Side-chain swaps in a nanobody against a gammaproteobacterial toxin

Target, a toxin from Gammaproteobacteria (possibly one domain of it): MPAYHLTPDAQADLIEIRRYTIQEWGTNQSQSYLSELRQAISLLAESPSLGKHRTDVGTGVLSFPHGSHVIYYIKHSSHIVVFAVLHQRMLPSHHLTQRNII

Starting nanobody: QVQLVESGGGLVQAGGSLRLSCAASGFTNNNYIMAWFRRAPGKEREFVAAIFISSGSTFYTDSVKGRFTISRDHAKNTVSLQMNSLRPEDTAVYYCAAFDDPGDFEFDEPKVYWGQGTRVTVSA

Here is the predicted structure of the unmutated complex.
């Protein structure tokens, strides 16, 4: 079965999303939303082709929207690597140019 | 512990309709995705449709958009796939899957459970 890996930058994105959503919605709604993001990543690991090809971000980059965020990932032969989870209003070229995608 | 049981498969003529159901048990909350996948003879398993049980958000593969509808029933902990305007190329074994929250942000495997499948045959 395919597996997934979250880069340190993607982990930091999720931590910031948790902080922000606790502040805005409270702990229970934040926990439910973060749970949905993790579930979406699991689904993408099982079916990586669900994402949209994002050649504007980089070769082989895929994106998948969930709620107010977009999950950015690369498919490798046996797993996916999630390298960003950004708010849908963030420009990927502005925020992803210095990220390590491995 | 988690169990998924599909039902509703069968033989139907092209243009017809069929409704699949998936009953889920063993979950402690509503924080999971229910999905349908299918496997046609000689092909790899492919994604069909999914629903987030908590939020009700849905998504579909392009080839079934407008023809298939996934829906949930919280009270019965079931998910249905209404399949309309069926075509011979929809012939497959349909599998229900559940994607639970893996709980860890690091080096984790998908936490996925599978049903045994229900066969759908669409005759020309």

The site centred on a helical stretch of the target from Gln31 to Glu46, with Leu14, Ile15, Arg18, Phe64 and His66 nearby. In the starting nanobody, framework Phe37 and Phe47 covered target Leu43, and Arg45 formed a salt bridge with target Glu46. CDR1 met target Gln39, CDR2 reached target Glu36 and Phe64, and CDR3 ran along the helix past target Ser42 and Arg38.

All structures and binding effects described here were computed, and none was measured. Numbering is sequential along each chain, not by an antibody scheme, and every swap was in the nanobody.

1. Phe52His in CDR2, with Phe99Tyr, Phe105Ile and Pro110Val in CDR3, was far inferior to the starting design by the score. The original residues had all supplied packing, including Phe52 against target His66, Phe99 against target Leu43 and Phe105 against target Leu6, Leu14 and Leu34. The variant could not be placed reliably, so no single swap could be blamed.

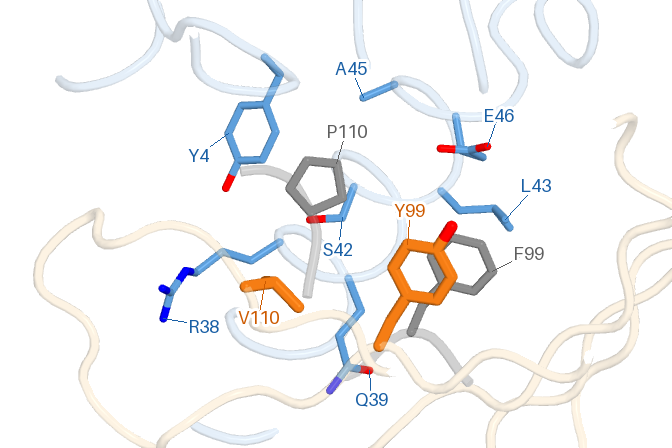
Phe99Tyr and Pro110Val near target Tyr4, Ser42 and Leu43, with old side chains in gray, new ones in orange and target residues in blue. Only one of the repeated predictions is pictured each time, with dashes for its possible hydrogen bonds; the text counts only contacts that most of the models share.

2. Asp101Phe and Phe107Ser, both in CDR3, reduced predicted binding relative to the start. Asp101 had made a hydrogen bond to target Ser35 and a salt bridge with target Arg38, whereas the ring only lay against target Arg38 and Gln39. Phe107 had had little contact to lose. Nanobody Pro102 also came away from target Arg38, so added bulk may have disturbed the loop.

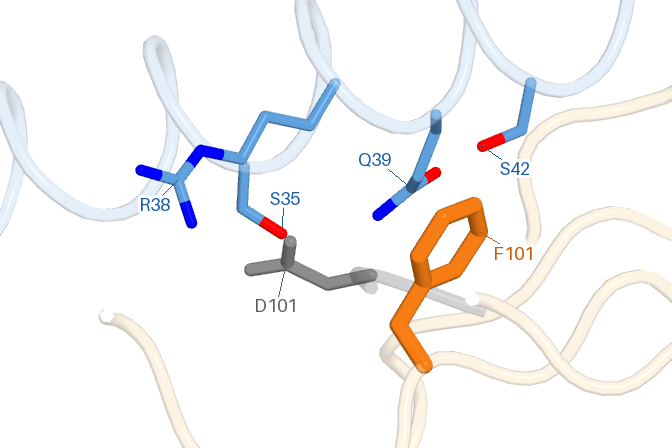
Asp101Phe beside target Ser35, Arg38 and Gln39.

3. Phe52Asp and Ser55Thr in CDR2, with Phe105Tyr and Val112Lys in CDR3, greatly reduced predicted binding. No dependable model of the complex emerged. Phe52 had rested on target Glu36, where an aspartate might be repelled, but that swap was not tested alone. The starting design stayed in place.

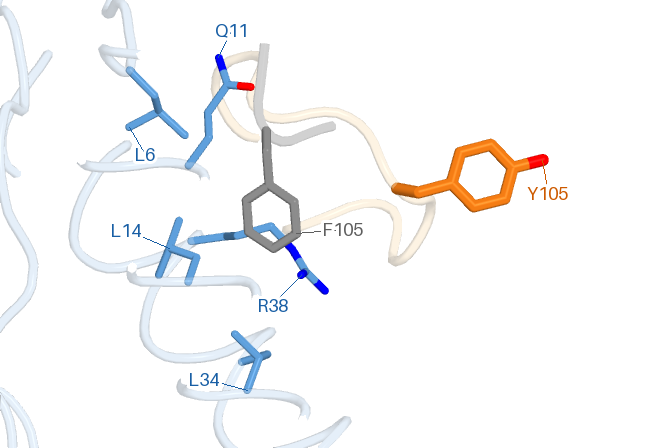
Phe105Tyr, laid onto the earlier design's pose, among target Leu6, Leu14 and Leu34.

4. Phe99Tyr alone, in CDR3, improved predicted binding. The ring stayed against target Ser42 and Leu43 and exchanged target Glu46 for Gln39. In CDR1, Asn30 took over from Asn31 the backbone hydrogen bond to target Gln39, and Tyr32 settled against target Ser32 and Ser35, while CDR2 lost some contact. The new hydroxyl showed no hydrogen bond to the target, so the gain may have come from repacking. This became the best design so far.

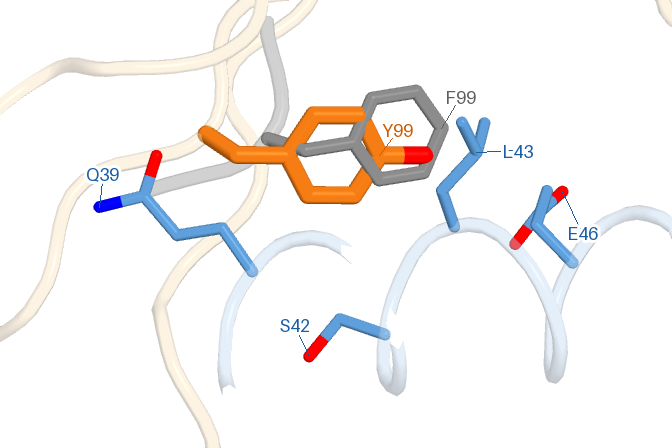
Phe99Tyr beside target Gln39, Ser42, Leu43 and Glu46.

5. Tyr99Trp with Asp108Met, both in CDR3, was superior to variant 4 by the score. Tryptophan kept the packing against target Gln39, Ser42 and Leu43 and added a hydrogen bond to that serine. An indole offers both a broad face and an NH donor, which plausibly suited this partly polar patch. Met108 gave up a backbone hydrogen bond to target Arg38. Both swaps were carried forward in the new best design so far.

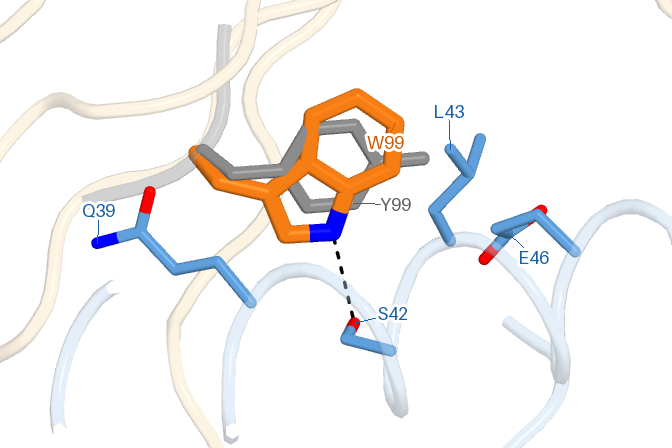
Tyr99Trp beside target Gln39, Ser42 and Leu43.

6. Met108Ala in CDR3 left predicted binding essentially unchanged. Either residue only grazed target Tyr4 and Arg38, suggesting that the long methionine side chain added little. The swap was not kept.

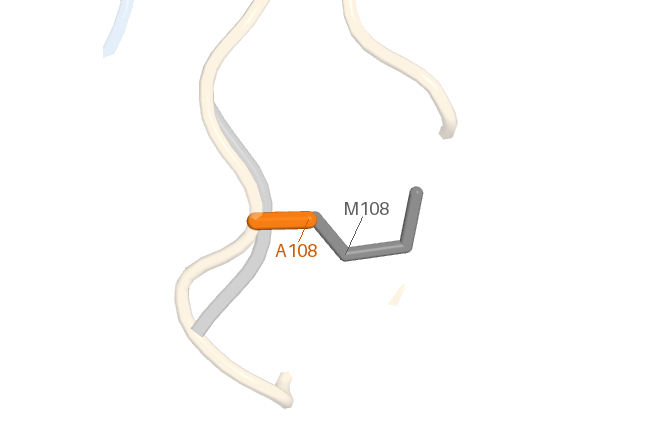
Met108Ala, with no target residue near enough to be drawn.

7. Phe52Met in CDR2 was far inferior to variant 5 by the score. Phenylalanine had touched target Glu36, Ala40, Leu43, Phe64 and His66. Methionine gained target Gln39 but lost target Leu43 and Phe64, and the nanobody shifted on the site. A flexible chain apparently could not replace a flat, rigid ring between the target's helix and strand.

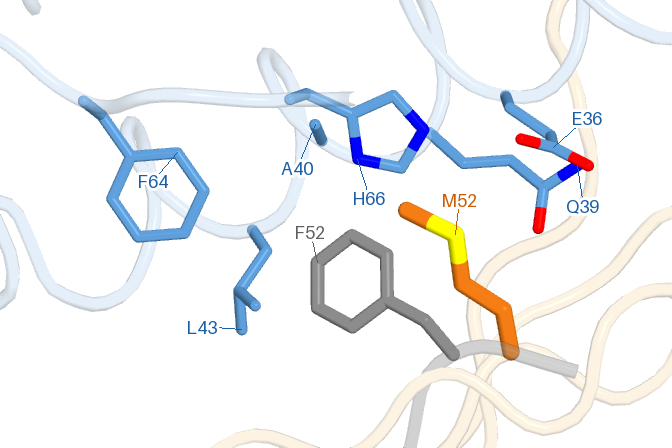
Phe52Met among target Glu36, Ala40, Phe64 and His66.

8. Phe52Tyr and Phe59Gln in CDR2, with Asp101Gly and Phe105Met in CDR3, came out about level by the score. Tyr52 kept a ring against target Glu36 and His66, Gln59 still met target Phe64, and Met105 still met target Arg18. Gly101 lost the salt bridge with target Arg38 but bonded through its backbone to target Gln39. The bridge thus seemed dispensable, although gains and losses could have cancelled. Variant 5 was retained.

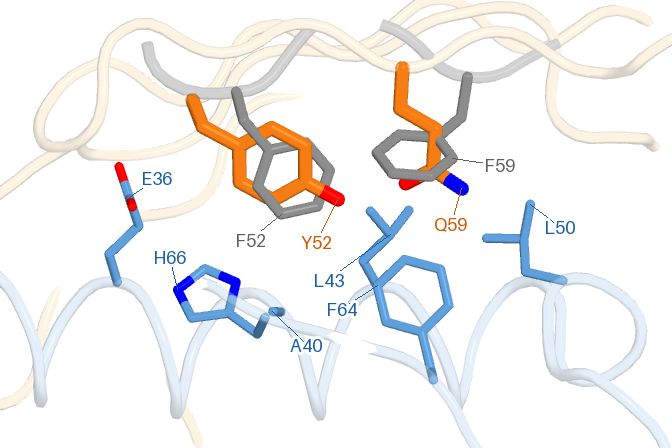
Phe52Tyr and Phe59Gln near target Glu36, Phe64 and His66.

9. With Phe105Ser in CDR3, predicted binding was about the same. Phenylalanine had lain against target Arg18 and Leu34 and made a backbone hydrogen bond to target Arg38, which serine only brushed. Despite its contacts, the ring appeared to contribute little in this design. The swap was not adopted.

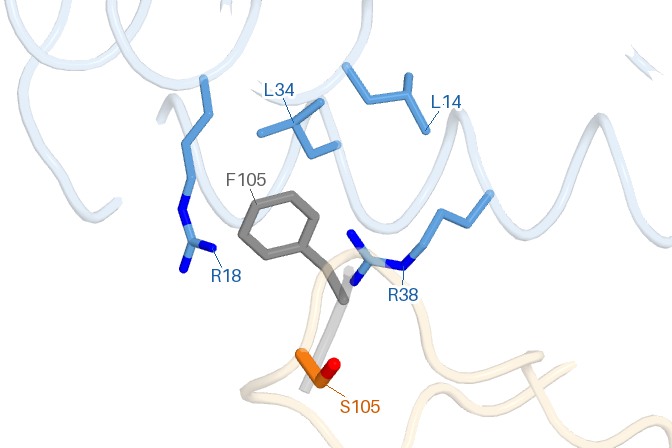
Phe105Ser near target Leu14, Arg18, Leu34 and Arg38.

10. Asp104Ser and Phe105Val in CDR3 left predicted binding roughly unchanged and were not kept. Asp104 had scarcely reached target Arg38, and neither new residue held a lasting contact. Nanobody Phe107 gained packing against target Leu14, perhaps making up for the lost ring.

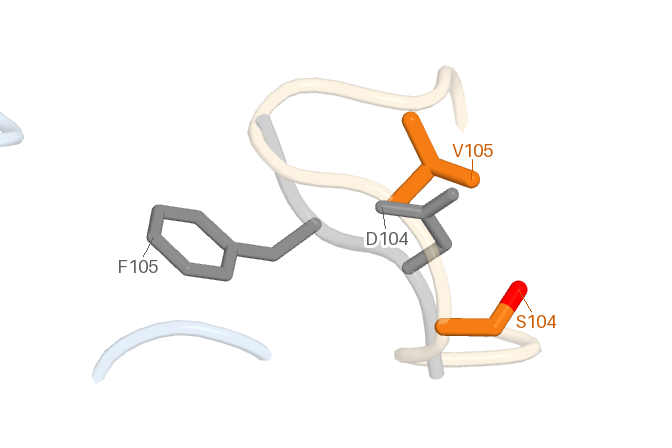
Phe105Val and Asp104Ser, with the old nanobody laid onto the new pose and no target residue near enough to be drawn.

11. Trp99Leu in CDR3 sharply reduced predicted binding. Leucine lost the packing against target Gln39, Ser42 and Leu43, along with the hydrogen bond, and met only target Glu46. The nanobody shifted, and its Asn30 and Tyr32 lost contacts. Hydrophobic character alone seemed insufficient at this position.

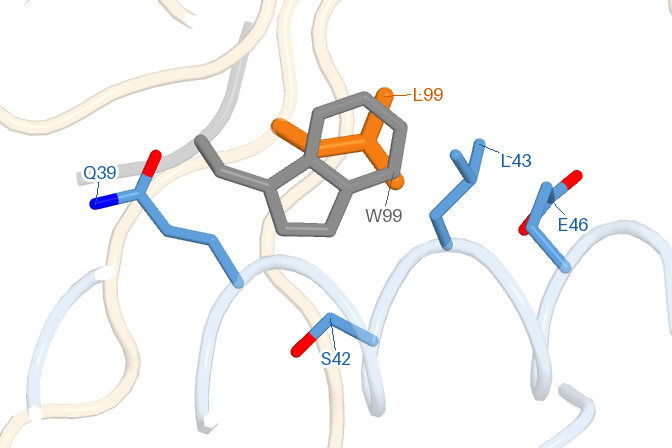
Trp99Leu beside target Gln39, Ser42, Leu43 and Glu46.

12. Ile33His in CDR1 was far inferior to the best design so far by the score. Isoleucine had sat against target Gln39 and Ala40. Histidine kept the former, lost the latter and hydrogen-bonded to the backbone of target Glu36. The new bond may not have repaid the cost of burying a polar ring where an aliphatic chain had fitted.

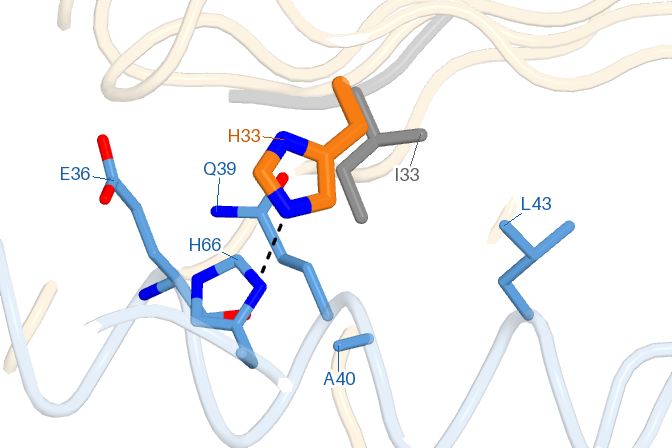
Ile33His beside target Glu36, Gln39 and Ala40.

13. Ser54Arg in CDR2, with Asp101His, Gly103Phe and Glu109Leu in CDR3, strongly reduced predicted binding. Arg54 lost the hydrogen bonds to target Glu36, His101 the polar links to target Ser35 and Arg38, and Leu109 the bond to the backbone of target Tyr4. Phe103 found no stable partner. Trading so much polar contact for bulk was a plausible cause, though no swap was isolated.

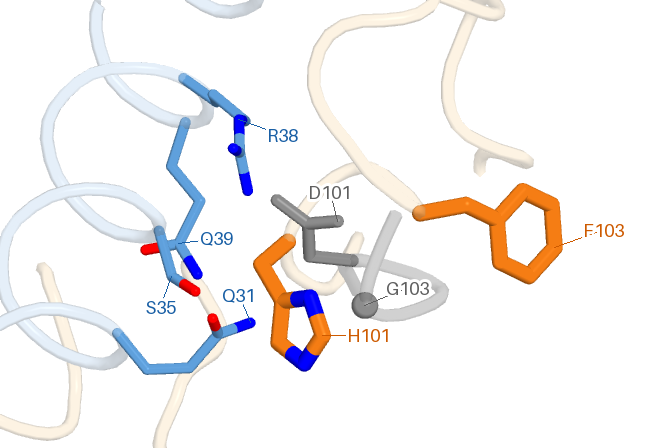
Asp101His and Gly103Phe near target Gln31, Ser35, Arg38 and Gln39.

14. Ser54Gly in CDR2, with Trp99Arg, Asp104Ser and Glu106Arg in CDR3, proved far inferior by the score. The modelled complex was too uncertain for contacts to be read. Removing the indole probably hurt, and a more positive loop may have been unwelcome near target Arg18 and Arg38.

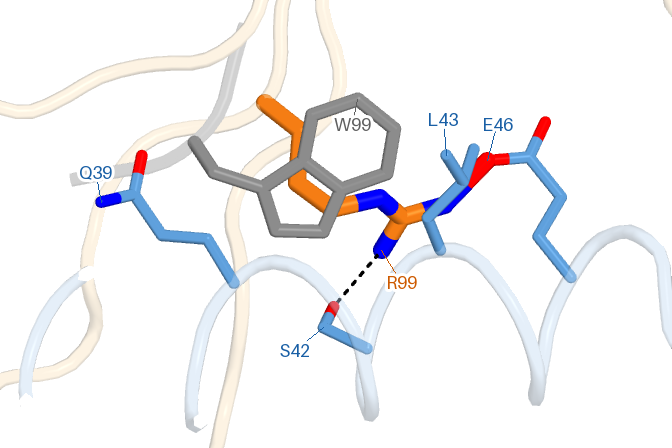
Trp99Arg with target Gln39, Ser42, Leu43 and Glu46.

15. Ile33Val in CDR1 greatly reduced predicted binding. Valine still touched target Gln39 but lost the backbone hydrogen bond to it and no longer reached target Ala40. So large an effect from removing one carbon suggested that this position needed length as well as a nonpolar side chain.

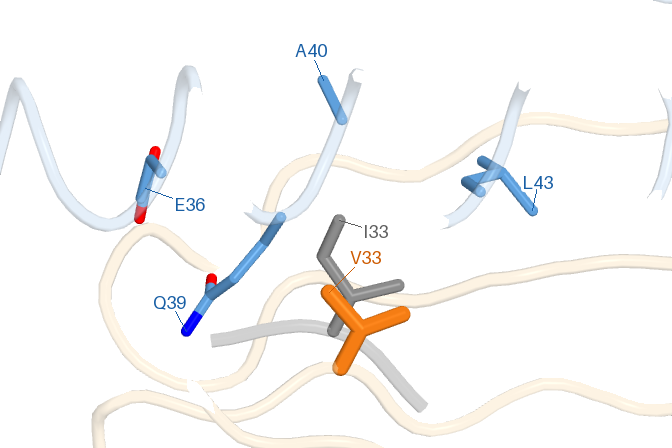
Ile33Val beside target Gln39, Ala40 and Leu43.

16. Trp99Tyr in CDR3 was far inferior to variant 5 by the score. Without the indole against target Gln39, Ser42 and Leu43, no reliable binding arrangement was found. This supported tryptophan as the useful swap in variant 5. Yet tyrosine had served in variant 4, which differed from this one only in having Asp108, and the contacts did not explain the size of the drop.

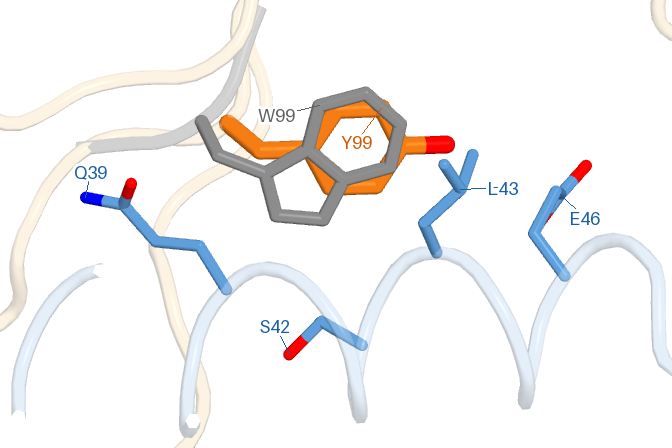
Trp99Tyr with target Gln39, Ser42 and Leu43.

17. Ile33Met in CDR1, Ser57Gly in CDR2, and Glu106Leu and Met108Ala in CDR3 together improved predicted binding over variant 5. Glu106 had only skimmed target Ile15, whereas leucine nestled against target Leu14, Ile15, Arg18 and Leu34, a largely nonpolar patch. Met33 lay against target Gln39 and Leu43, while positions 57 and 108 still made little or no contact. Nanobody Asn31 took over from Asn30 and Tyr32 in bonding to target Gln39 and Ser32. Leu106 offered a likely explanation, but only Met108Ala had been tried alone, without clear effect. All four swaps were kept.

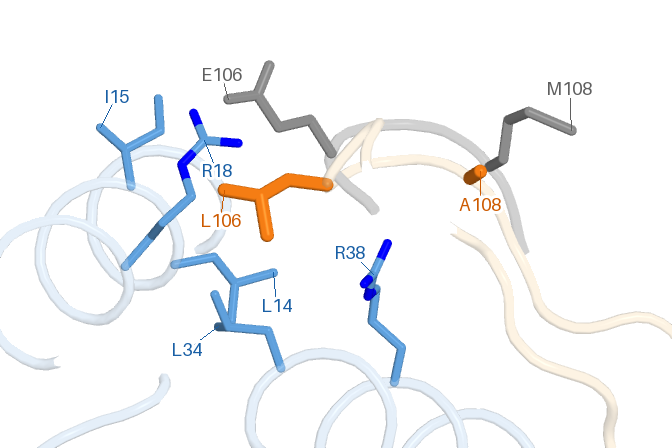
Glu106Leu and Met108Ala with target Leu14, Ile15, Arg18 and Leu34.

Variant 17 was the best design overall, far superior to the start by the score and with a confidently predicted interface. It differed from the start by Ile33Met, Ser57Gly, Phe99Trp, Glu106Leu and Asp108Ala.

Final nanobody: QVQLVESGGGLVQAGGSLRLSCAASGFTNNNYMMAWFRRAPGKEREFVAAIFISSGGTFYTDSVKGRFTISRDHAKNTVSLQMNSLRPEDTAVYYCAAWDDPGDFLFAEPKVYWGQGTRVTVSA

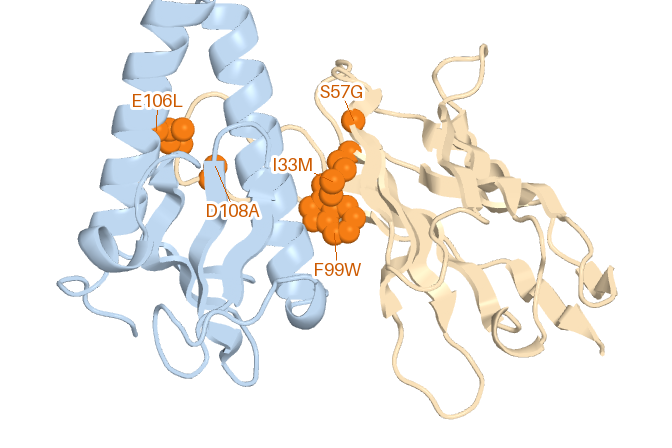
The whole final complex, with the target in pale blue, the nanobody in pale orange and side chains that differ from the start as orange spheres.

The predictions favored a binder anchored around target Gln39, Ser42 and Leu43. Nanobody position 99 did best with tryptophan, which both packed and hydrogen-bonded there. Position 33 appeared to need a nonpolar chain with reach, either isoleucine or methionine, and position 52 an aromatic ring against target Glu36 and His66, either phenylalanine or possibly tyrosine. Leucine at 106, facing target Leu14, Ile15 and Leu34, was favored as part of a combination. Framework Phe37, Arg45, Phe47 and Trp114 covered target Leu43, Glu46 and Leu50 at both start and finish, but were never varied.

Once Trp99 was present, nanobody positions 105 and 108 tolerated small side chains. The predictions disfavored leucine or a return to tyrosine at 99, valine or histidine at 33, and methionine at 52. With less certainty, since these came only in combinations, they also argued against bulky rings at 101 and charged residues at 52 or 99.